# Redesigning a three-helix face against a Bacillaceae VOC family protein

The target is a VOC family protein from Bacillaceae, and the sequence used here may be only one domain of it. VOC proteins share a common fold, and many members of the superfamily are metal-dependent enzymes.

Target sequence: MKWHHAGIEVERLERSTAFYEKIFGFKEESCLKMGEEKIVFLTCGPIVIELIENREQTTGSSNLHFAWEVGDLAYWMSRLENWGLKPEEGPYRLDSGWDVIFYKGPDGEVIELVSKRTGVY

The starting binder is a 91-residue helical minibinder.

Starting design: SNEKEMIDFLKKLYRKQKKGLLSKKEQKSFKKEFIKVFSKRFPEFSDDELGFMFALMAVIMQYLISEFPDEDDPEKMARKALDMFLKPLNQ

A model of the two together, with the target as the first chain:
Amino acid sequence: MKWHHAGIEVERLERSTAFYEKIFGFKEESCLKMGEEKIVFLTCGPIVIELIENREQTTGSSNLHFAWEVGDLAYWMSRLENWGLKPEEGPYRLDSGWDVIFYKGPDGEVIELVSKRTGVY
Amino acid sequence: SNEKEMIDFLKKLYRKQKKGLLSKKEQKSFKKEFIKVFSKRFPEFSDDELGFMFALMAVIMQYLISEFPDEDDPEKMARKALDMFLKPLNQ
């Protein structure tokens, strides 16, 4: 398991994308849908961020989380289910070739697991 | 002065992120402190924009923790994070 990217919930995707692009030189890699949510992946050098639009936000950005790459998403989903953890969201199959799933930690932390698609989970 | 405040903030952020994930409550607290300290250096940005900047700083810190897992000097990590953060702003 290794760090893959960070996710940031934002109120308005266009505003936040423009800020990171213009001020920090991020480049848009993709614009996707994850379930019903619009998302944008931005990169700057080794840094990858995922902006997730949540129109119910009132402060611009609020919920930061980190995504961790795993070799076998189905294995990890099964382990976590045995520990009594249900996914908070997903699994989602992204057009980028990645599968993603979200869990919630004991203090409300959002934990994203991500794996390269190998057929089924 | 203000650089010392920024480095002191980043040392605290490093120590917390090194131990584990920031809770929602901790993110709110660090975000408020970031805005307080960094608004002095960046008076041209709104609180919302400074919020975007805090999120980026936390991402940079997590990247550095992942890249330098054996580094345990908070000041070195804080200075690395500040340098990475400031580099695009000087373009």

The site combines two surfaces. One is a target helix offering R15, S16, F19, Y20, I23 and F24. The other is a patch of strands lined with W3, A6, I8, C44, I47, I49, L64, F66 and W68. Around them run more polar stretches: T59 to N63 on one loop, and D107 to E109 nearby. The middle of the site is therefore greasy and rich in aromatics, with polar groups at its edge.

The binder covers this mostly with its helix 3 (E49, F52, M53, L56, V59, Q62, Y63). Helix 4 adds M84, F85, P88 and L89 around F24 and I47, while L21, Q27 and K31 reach the edge.

Nothing here was measured: the complexes are model-generated, and the binding effects were predicted by scoring those interfaces. Each candidate below is compared with the parent, meaning the best design up to that point.

## Helix 3 over the strands and the target helix

The first candidate carried Y63M. If the starting binder is edited this way, it is predicted to bind the target less strongly, so the parent stayed as it was. Y63 lies on helix 3 and packed on the target's W3, P46 and I47. M63 touched the same three residues, and the binder's I60 even picked up I47. The likely loss is the aromatic ring, which methionine cannot replace beside W3 and P46.

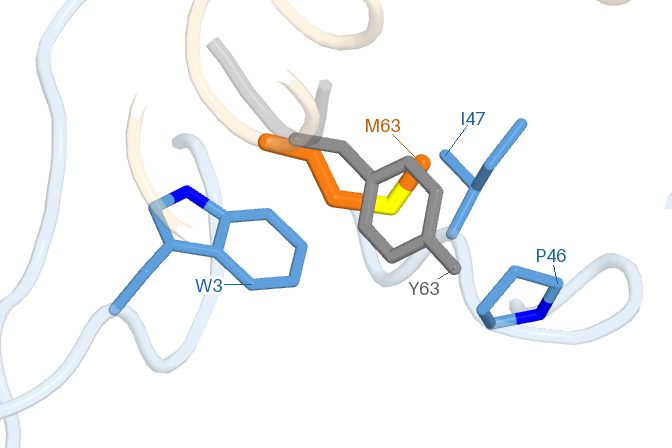
Close-up of Y63M with the target's W3, P46 and I47; the old side chain is gray, the new one orange and the target's residues blue. Each close-up shows one of several predicted models, with close polar atoms joined by dashes; a bond that most other predictions lack is treated as absent in the text.

The next candidate combined E49R and F52W, both on helix 3. Predicted result: a much worse binder, and neither mutation was kept. In the parent, E49 packed on F19, while F52 packed on S16, F19, Y20, G60 and S61 and its backbone hydrogen-bonded to Y20. The model gave no trustworthy placement for the edited pair, so there are no new contacts to compare. Tryptophan's extra bulk and the reversed charge at 49 are both plausible causes, and the pair can't separate them.

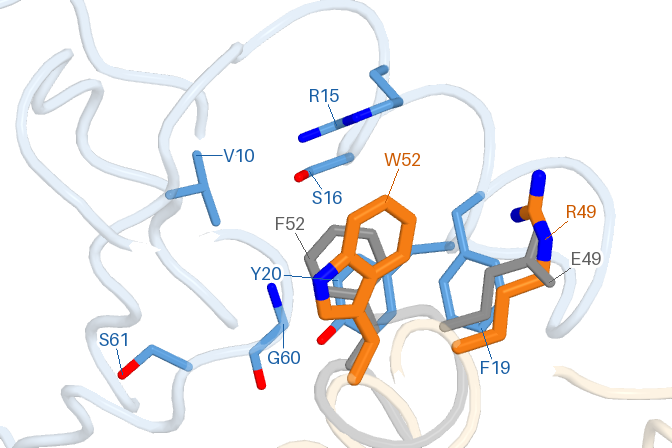
Close-up of E49R and F52W with the target's V10, R15, S16, F19, Y20, G60 and S61.

K24Y and V59L came together in the next one. The predicted grip of this variant on the target loosened badly, and the parent was retained. K24, on helix 2, had only light contact with N63, D107 and G108. V59, on helix 3, packed on W3, A6 and I49. Again the pose was too uncertain to read contacts from. Leucine is larger than valine and may not have fitted against the strands, but the loss of a lysine near D107 is just as open a suspect.

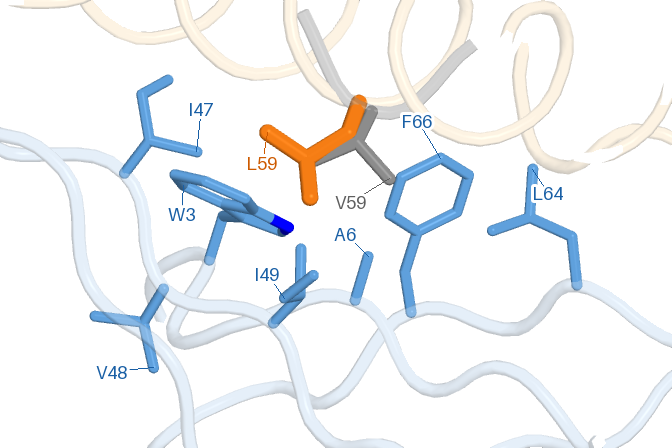
Close-up of V59L with the target's W3, A6, I47, V48, I49, L64 and F66.

## The L21 loop and helix 4

This candidate paired L21P, in the loop before helix 2, with L56I on helix 3. Following the two mutations, the complex was predicted to be about equally stable, and the parent stayed. P21 kept E109 but lost I111. I56 kept F24 and F26 and added Y20. Elsewhere S66 gained W3, while F45 lost F19, F52 lost S16 and M84 lost I47. Both swaps exchanged one nonpolar side chain for another, which may be why the net change was so small.

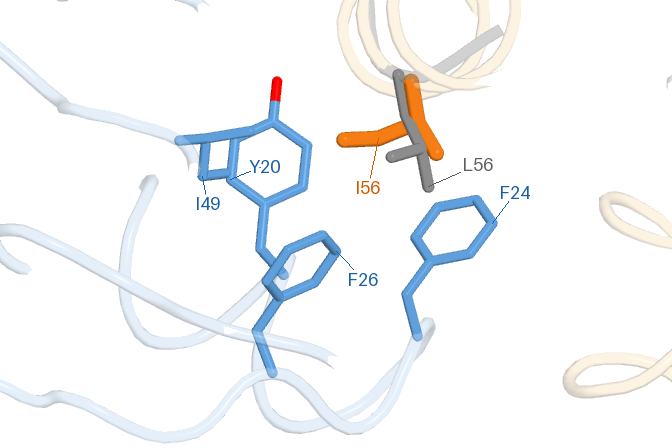
Close-up of L56I with the target's Y20, F24, F26 and I49.

Q62W on helix 3 was then combined with P88I on helix 4. If the parent is edited by both, it is expected to bind far less strongly, so neither was carried forward. Q62 had packed on F66, and W62 spread over W3, F66 and W68. P88 had packed on F24, and I88 added C44. L21 also gained F66, and M84 gained P46. On paper this is a richer interface, so the contacts don't explain the drop, and the pair doesn't show which mutation caused it.

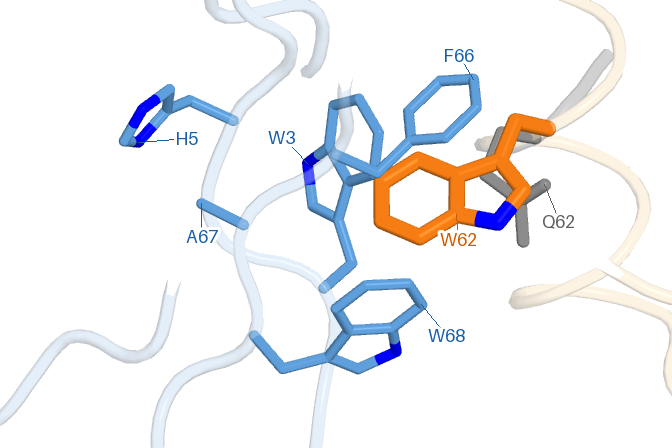
Close-up of Q62W with the target's W3, H5, F66, A67 and W68.

## The helix 3 residues facing F19, Y20 and F24

F52D and L56V arrived together. Prediction: a worse binder, and the parent held. D52 still touched F19 and Y20 and kept the backbone hydrogen bond to Y20, but it lost S16, G60 and S61. V56 exchanged F26 for Y20 while holding F24. S66 gained W3, L89 gained I23 and M84 lost I47. A charged aspartate is a poor partner for aromatic F19, which probably hurt, though the trimmed side chain at 56 may have contributed.

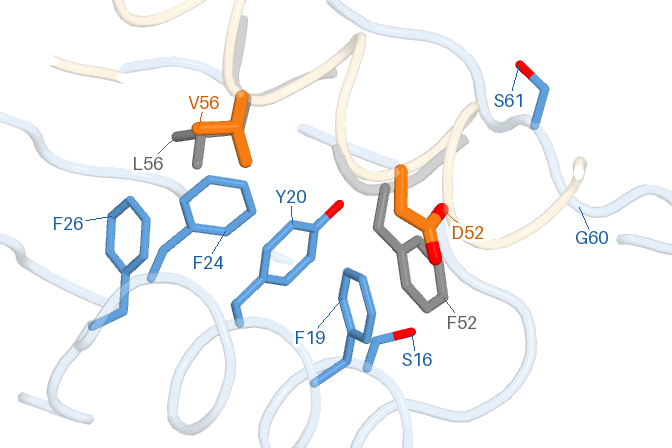
Close-up of F52D and L56V with the target's S16, F19, Y20, F24, F26, G60 and S61.

The following candidate held M53K and Q62R, two new positive charges on helix 3. Its modelled grip on the target was far looser, and both were dropped. M53 had packed on F19 and F24, and Q62 on F66. With the mutations in place, the predicted pose was not reliable enough to say where K53 or R62 ended up. Placing charge against aromatic, nonpolar surface is a reasonable explanation, but the two positions can't be told apart.

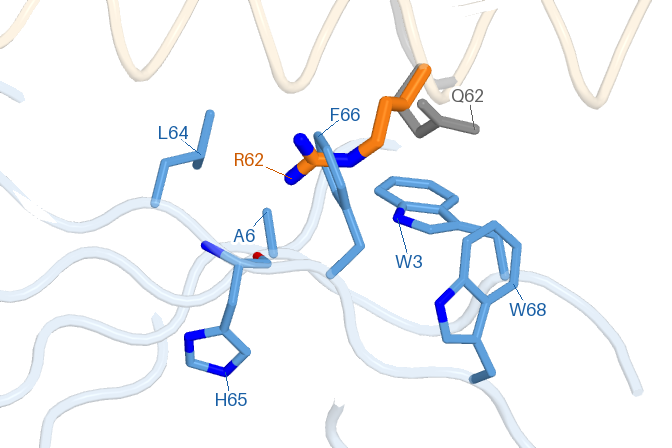
Close-up of Q62R, laid onto the earlier design's pose, with the target's W3, A6, L64, H65, F66 and W68.

## R15, Y20 and the start of helix 3

Here D48E, near the start of helix 3, came with Q91N at the C-terminus. Following these mutations, the complex was predicted to be more stable, and the pair became the new parent. D48 had only brushed R15, T59 and G60 of the target. The longer E48 formed a salt bridge with R15, despite sitting near the like-charged E11. K31's side chain also gained a hydrogen bond to the backbone of the target's T59. Neither Q91 nor N91 steadily touched the target, so the salt bridge is the likelier source of the gain, though D48E was not tested alone.

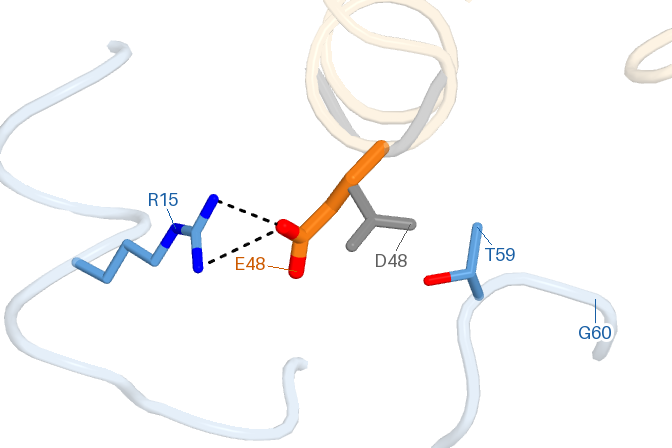
Close-up of D48E with the target's R15, T59 and G60.

On that parent, F52A was combined with S66G, both on helix 3. With these two, the binder is predicted to hold the target less strongly, so E48 and N91 went forward without them. A52 still reached F19 and Y20, and its backbone hydrogen bond to Y20 survived, but contact with S16 was gone. S66 had only grazed W3, and G66 had no steady contact. Q62 also lost W3. The simplest reading is that alanine fills too little of the space phenylalanine held, with the S66G contribution unresolved.

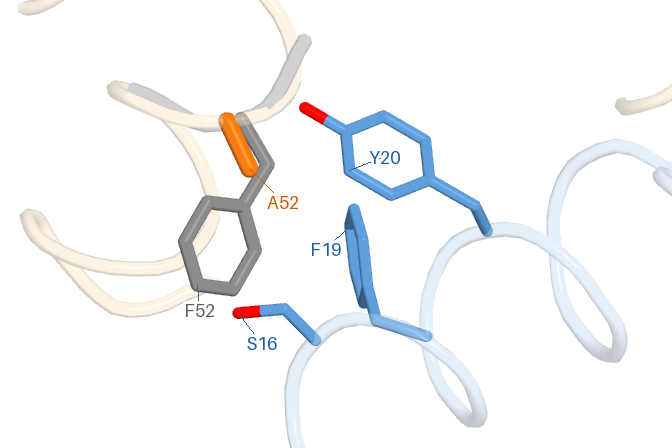
Close-up of F52A with the target's S16, F19 and Y20.

## C44 below helix 4, N63 beside helix 3

P88I now came by itself. Prediction: a far worse binder, and the parent was unchanged. P88 packed on F24, while I88 packed on F24 and C44. Isoleucine thus kept the old contact and added another, so the contact picture gives no reason for the loss. What this candidate does establish is that P88I alone is enough for a large predicted drop.

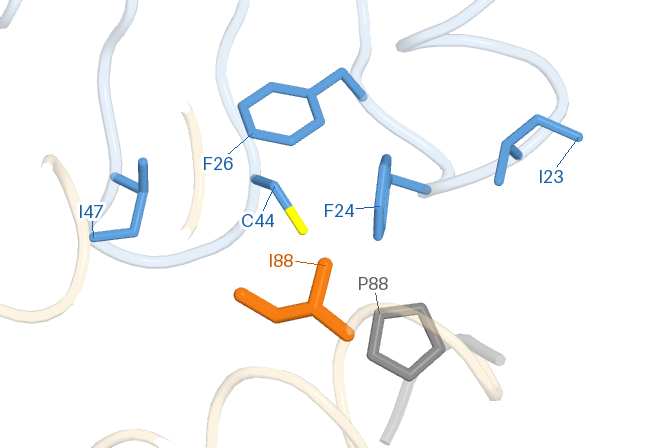
Close-up of P88I with the target's I23, F24, F26, C44 and I47.

A55N and V59T, one helical turn apart on helix 3, were made together. The variant's predicted grip on the target tightened, and both mutations joined the parent. N55 kept A55's packing on I8 and added a hydrogen bond with N63. T59 kept W3 and A6 but gave up I49. K31 exchanged its bond to the target's T59 backbone for one with N63, I60 gained I47 and Q62 gained W68. F52 lost S16, and E48 no longer sat close to E11. The new polar pairing at N63 is a sensible explanation, but the pair leaves the credit shared.

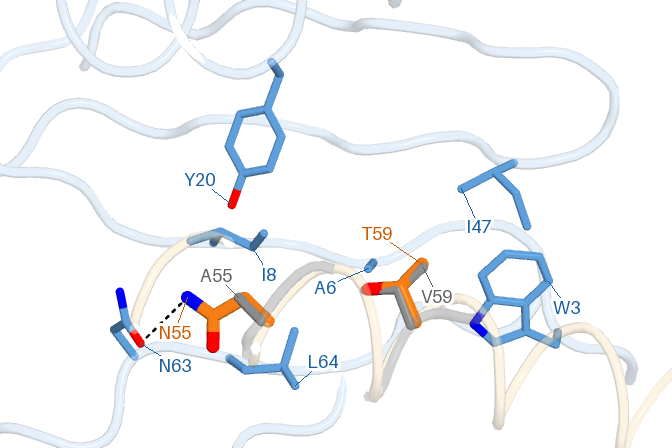
Close-up of A55N and V59T with the target's W3, A6, I8, Y20, I47, N63 and L64.

## The polar edge: E109, R15 and D107

L21M was paired with E48M. Following both, the complex was modelled as about equally stable, and the parent was kept. M21 left I111, held E109 and reached H65 and F66. M48 gave up the salt bridge but still packed on R15. L89 gained I23, and Q62 lost W68. The new nonpolar contacts may have offset the lost charge pairing, so the salt bridge looks useful but not indispensable.

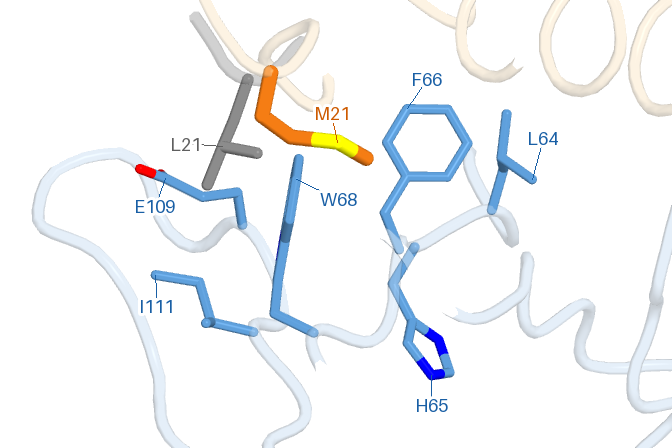
Close-up of L21M with the target's L64, H65, F66, W68, E109 and I111.

The next candidate joined S23G, in the loop before helix 2, to E49I on helix 3. If the parent is edited by both, it is expected to bind much less strongly, and neither was adopted. G23 touched D107 and E109 as lightly as S23 had, and I49 packed on F19 just as E49 had. The changes were around them: F45 lost F19 and I23, M53 lost F19, and E26 came close to the like-charged D107. That repulsion and the thinner packing fit the drop, but don't assign it to either mutation.

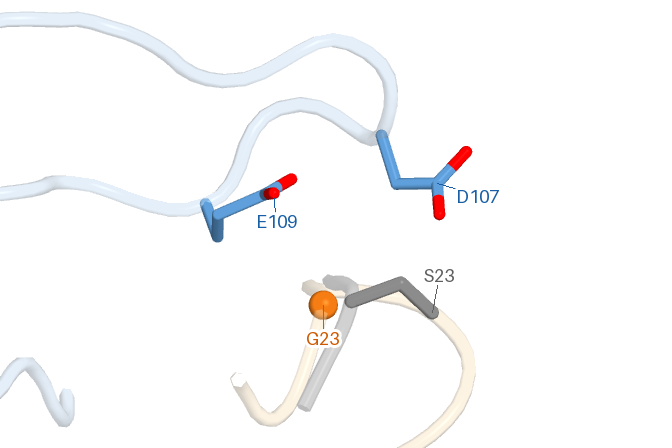
Close-up of S23G with the target's D107 and E109.

## F24, W3 and the C-terminal helix

L89F was a single change on helix 4. Prediction: no real change in binding, and the parent stayed. L89 packed on F24, and F89 kept that contact while adding I23. Both side chains are large and nonpolar, so this spot seems to tolerate either.

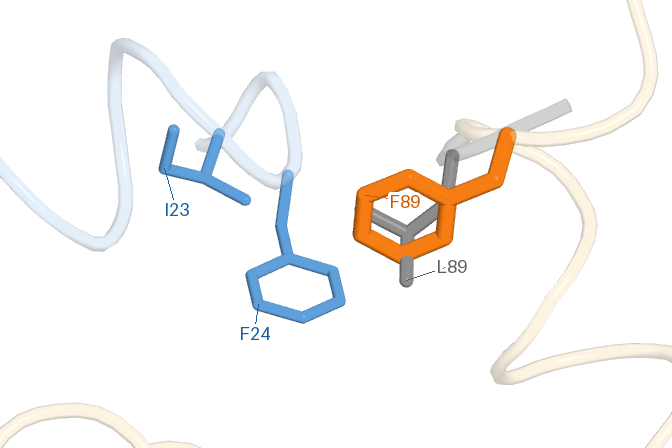
Close-up of L89F with the target's I23 and F24.

Y63M came up again, this time on the improved parent. Its modelled grip on the target loosened, as it had on the starting design, and Y63 remained. M63 again touched W3, P46 and I47, exactly the residues Y63 did. With the contact partners unchanged, the missing aromatic ring is still the best inference.

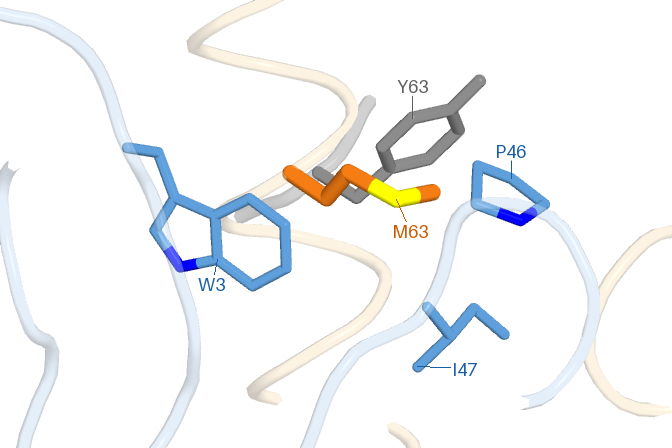
Close-up of Y63M, on the later parent, with the target's W3, P46 and I47.

K28H on helix 2 was combined with T59I on helix 3. Following the two, the complex was predicted to be far less stable, and the parent was kept. K28 had packed on S61, while H28's side chain hydrogen-bonded to the backbone of G60. I59 kept W3 and A6 and added I8, I49 and L64. Meanwhile K31 lost its bond to the S61 backbone, and I60 lost I47. Isoleucine is bulkier than threonine and may have crowded the strands despite its extra contacts, though K28H could share the blame.

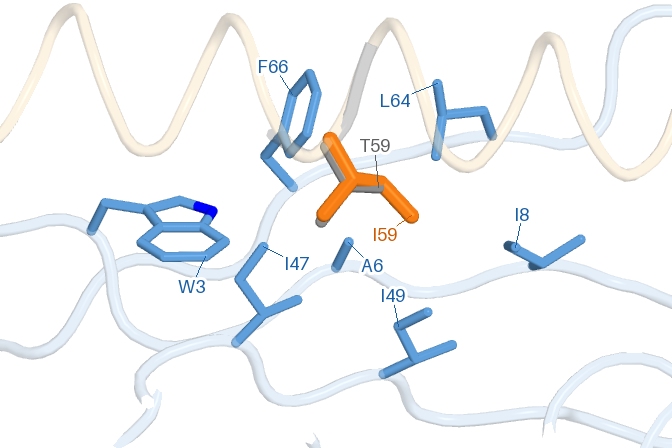
Close-up of T59I with the target's W3, A6, I8, I47, I49, L64 and F66.

P88M was made alone on helix 4. If the parent is edited this way, it is predicted to bind the target more strongly, and M88 was carried forward. P88 packed on F24. M88 left that residue for F26, C44 and I47, while M84 gained P46 and I60 lost I47. Methionine's long, flexible chain probably suits this greasy pocket, whereas the shorter, branched isoleucine did not.

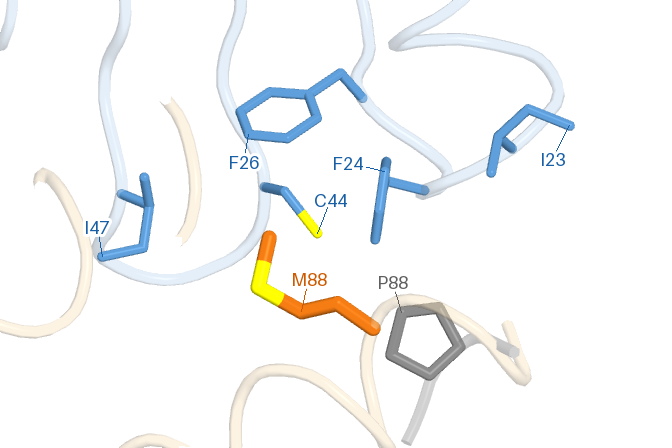
Close-up of P88M with the target's I23, F24, F26, C44 and I47.

## The finished interface

The best design overall carries D48E, A55N, V59T, P88M and Q91N, and it is predicted to bind far better than the starting binder.

Final design: SNEKEMIDFLKKLYRKQKKGLLSKKEQKSFKKEFIKVFSKRFPEFSDEELGFMFNLMATIMQYLISEFPDEDDPEKMARKALDMFLKMLNN

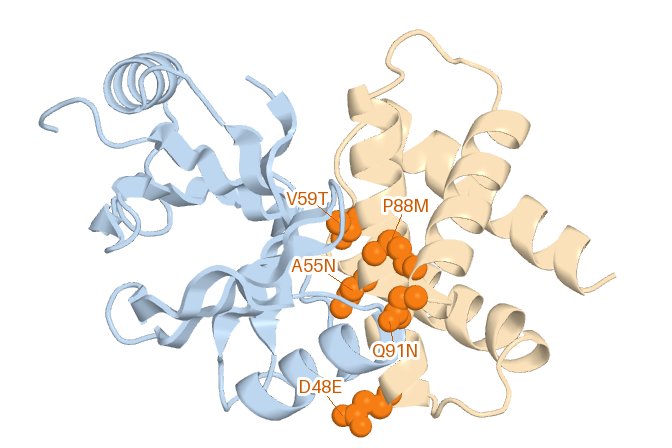
The whole final complex, with the target pale blue, the binder pale orange and the side chains that differ from the start shown as orange spheres.

## What this target wants from a binder

The predictions favor a nonpolar core with a few well-placed polar contacts around it. Helix 3 carries most of it. Position 63 wants tyrosine against W3, P46 and I47, since methionine lost out on two different parents. Position 52 favors phenylalanine on F19 and Y20: tryptophan, aspartate and alanine all came out behind, though each had a companion mutation. Position 59 seems to want something compact. Threonine was in a winning pair, while leucine and isoleucine were in badly losing ones.

On helix 4, position 88 gives the cleanest lesson, because both replacements were tested alone. Methionine was favored over proline, and isoleucine was strongly disfavored, so being nonpolar is not enough there. Position 89 accepts leucine or phenylalanine.

At the edge, the predictions favor polar side chains that find a partner: glutamate at 48 for R15, and asparagine at 55 for N63. Both arrived in pairs, and methionine at 48 cost little alongside L21M, so treat these as good bets rather than rules. Lysine at 31 supports the same edge through hydrogen bonds to S61 and N63.

As for what to avoid, be wary of charge facing F19, F24 or F66, of extra bulk at 59, and of changes at 49, where arginine and isoleucine both appeared in strongly disfavored pairs. Finally, don't judge a mutation by the number of residues it touches: P88I gained a contact and was still predicted to be much worse.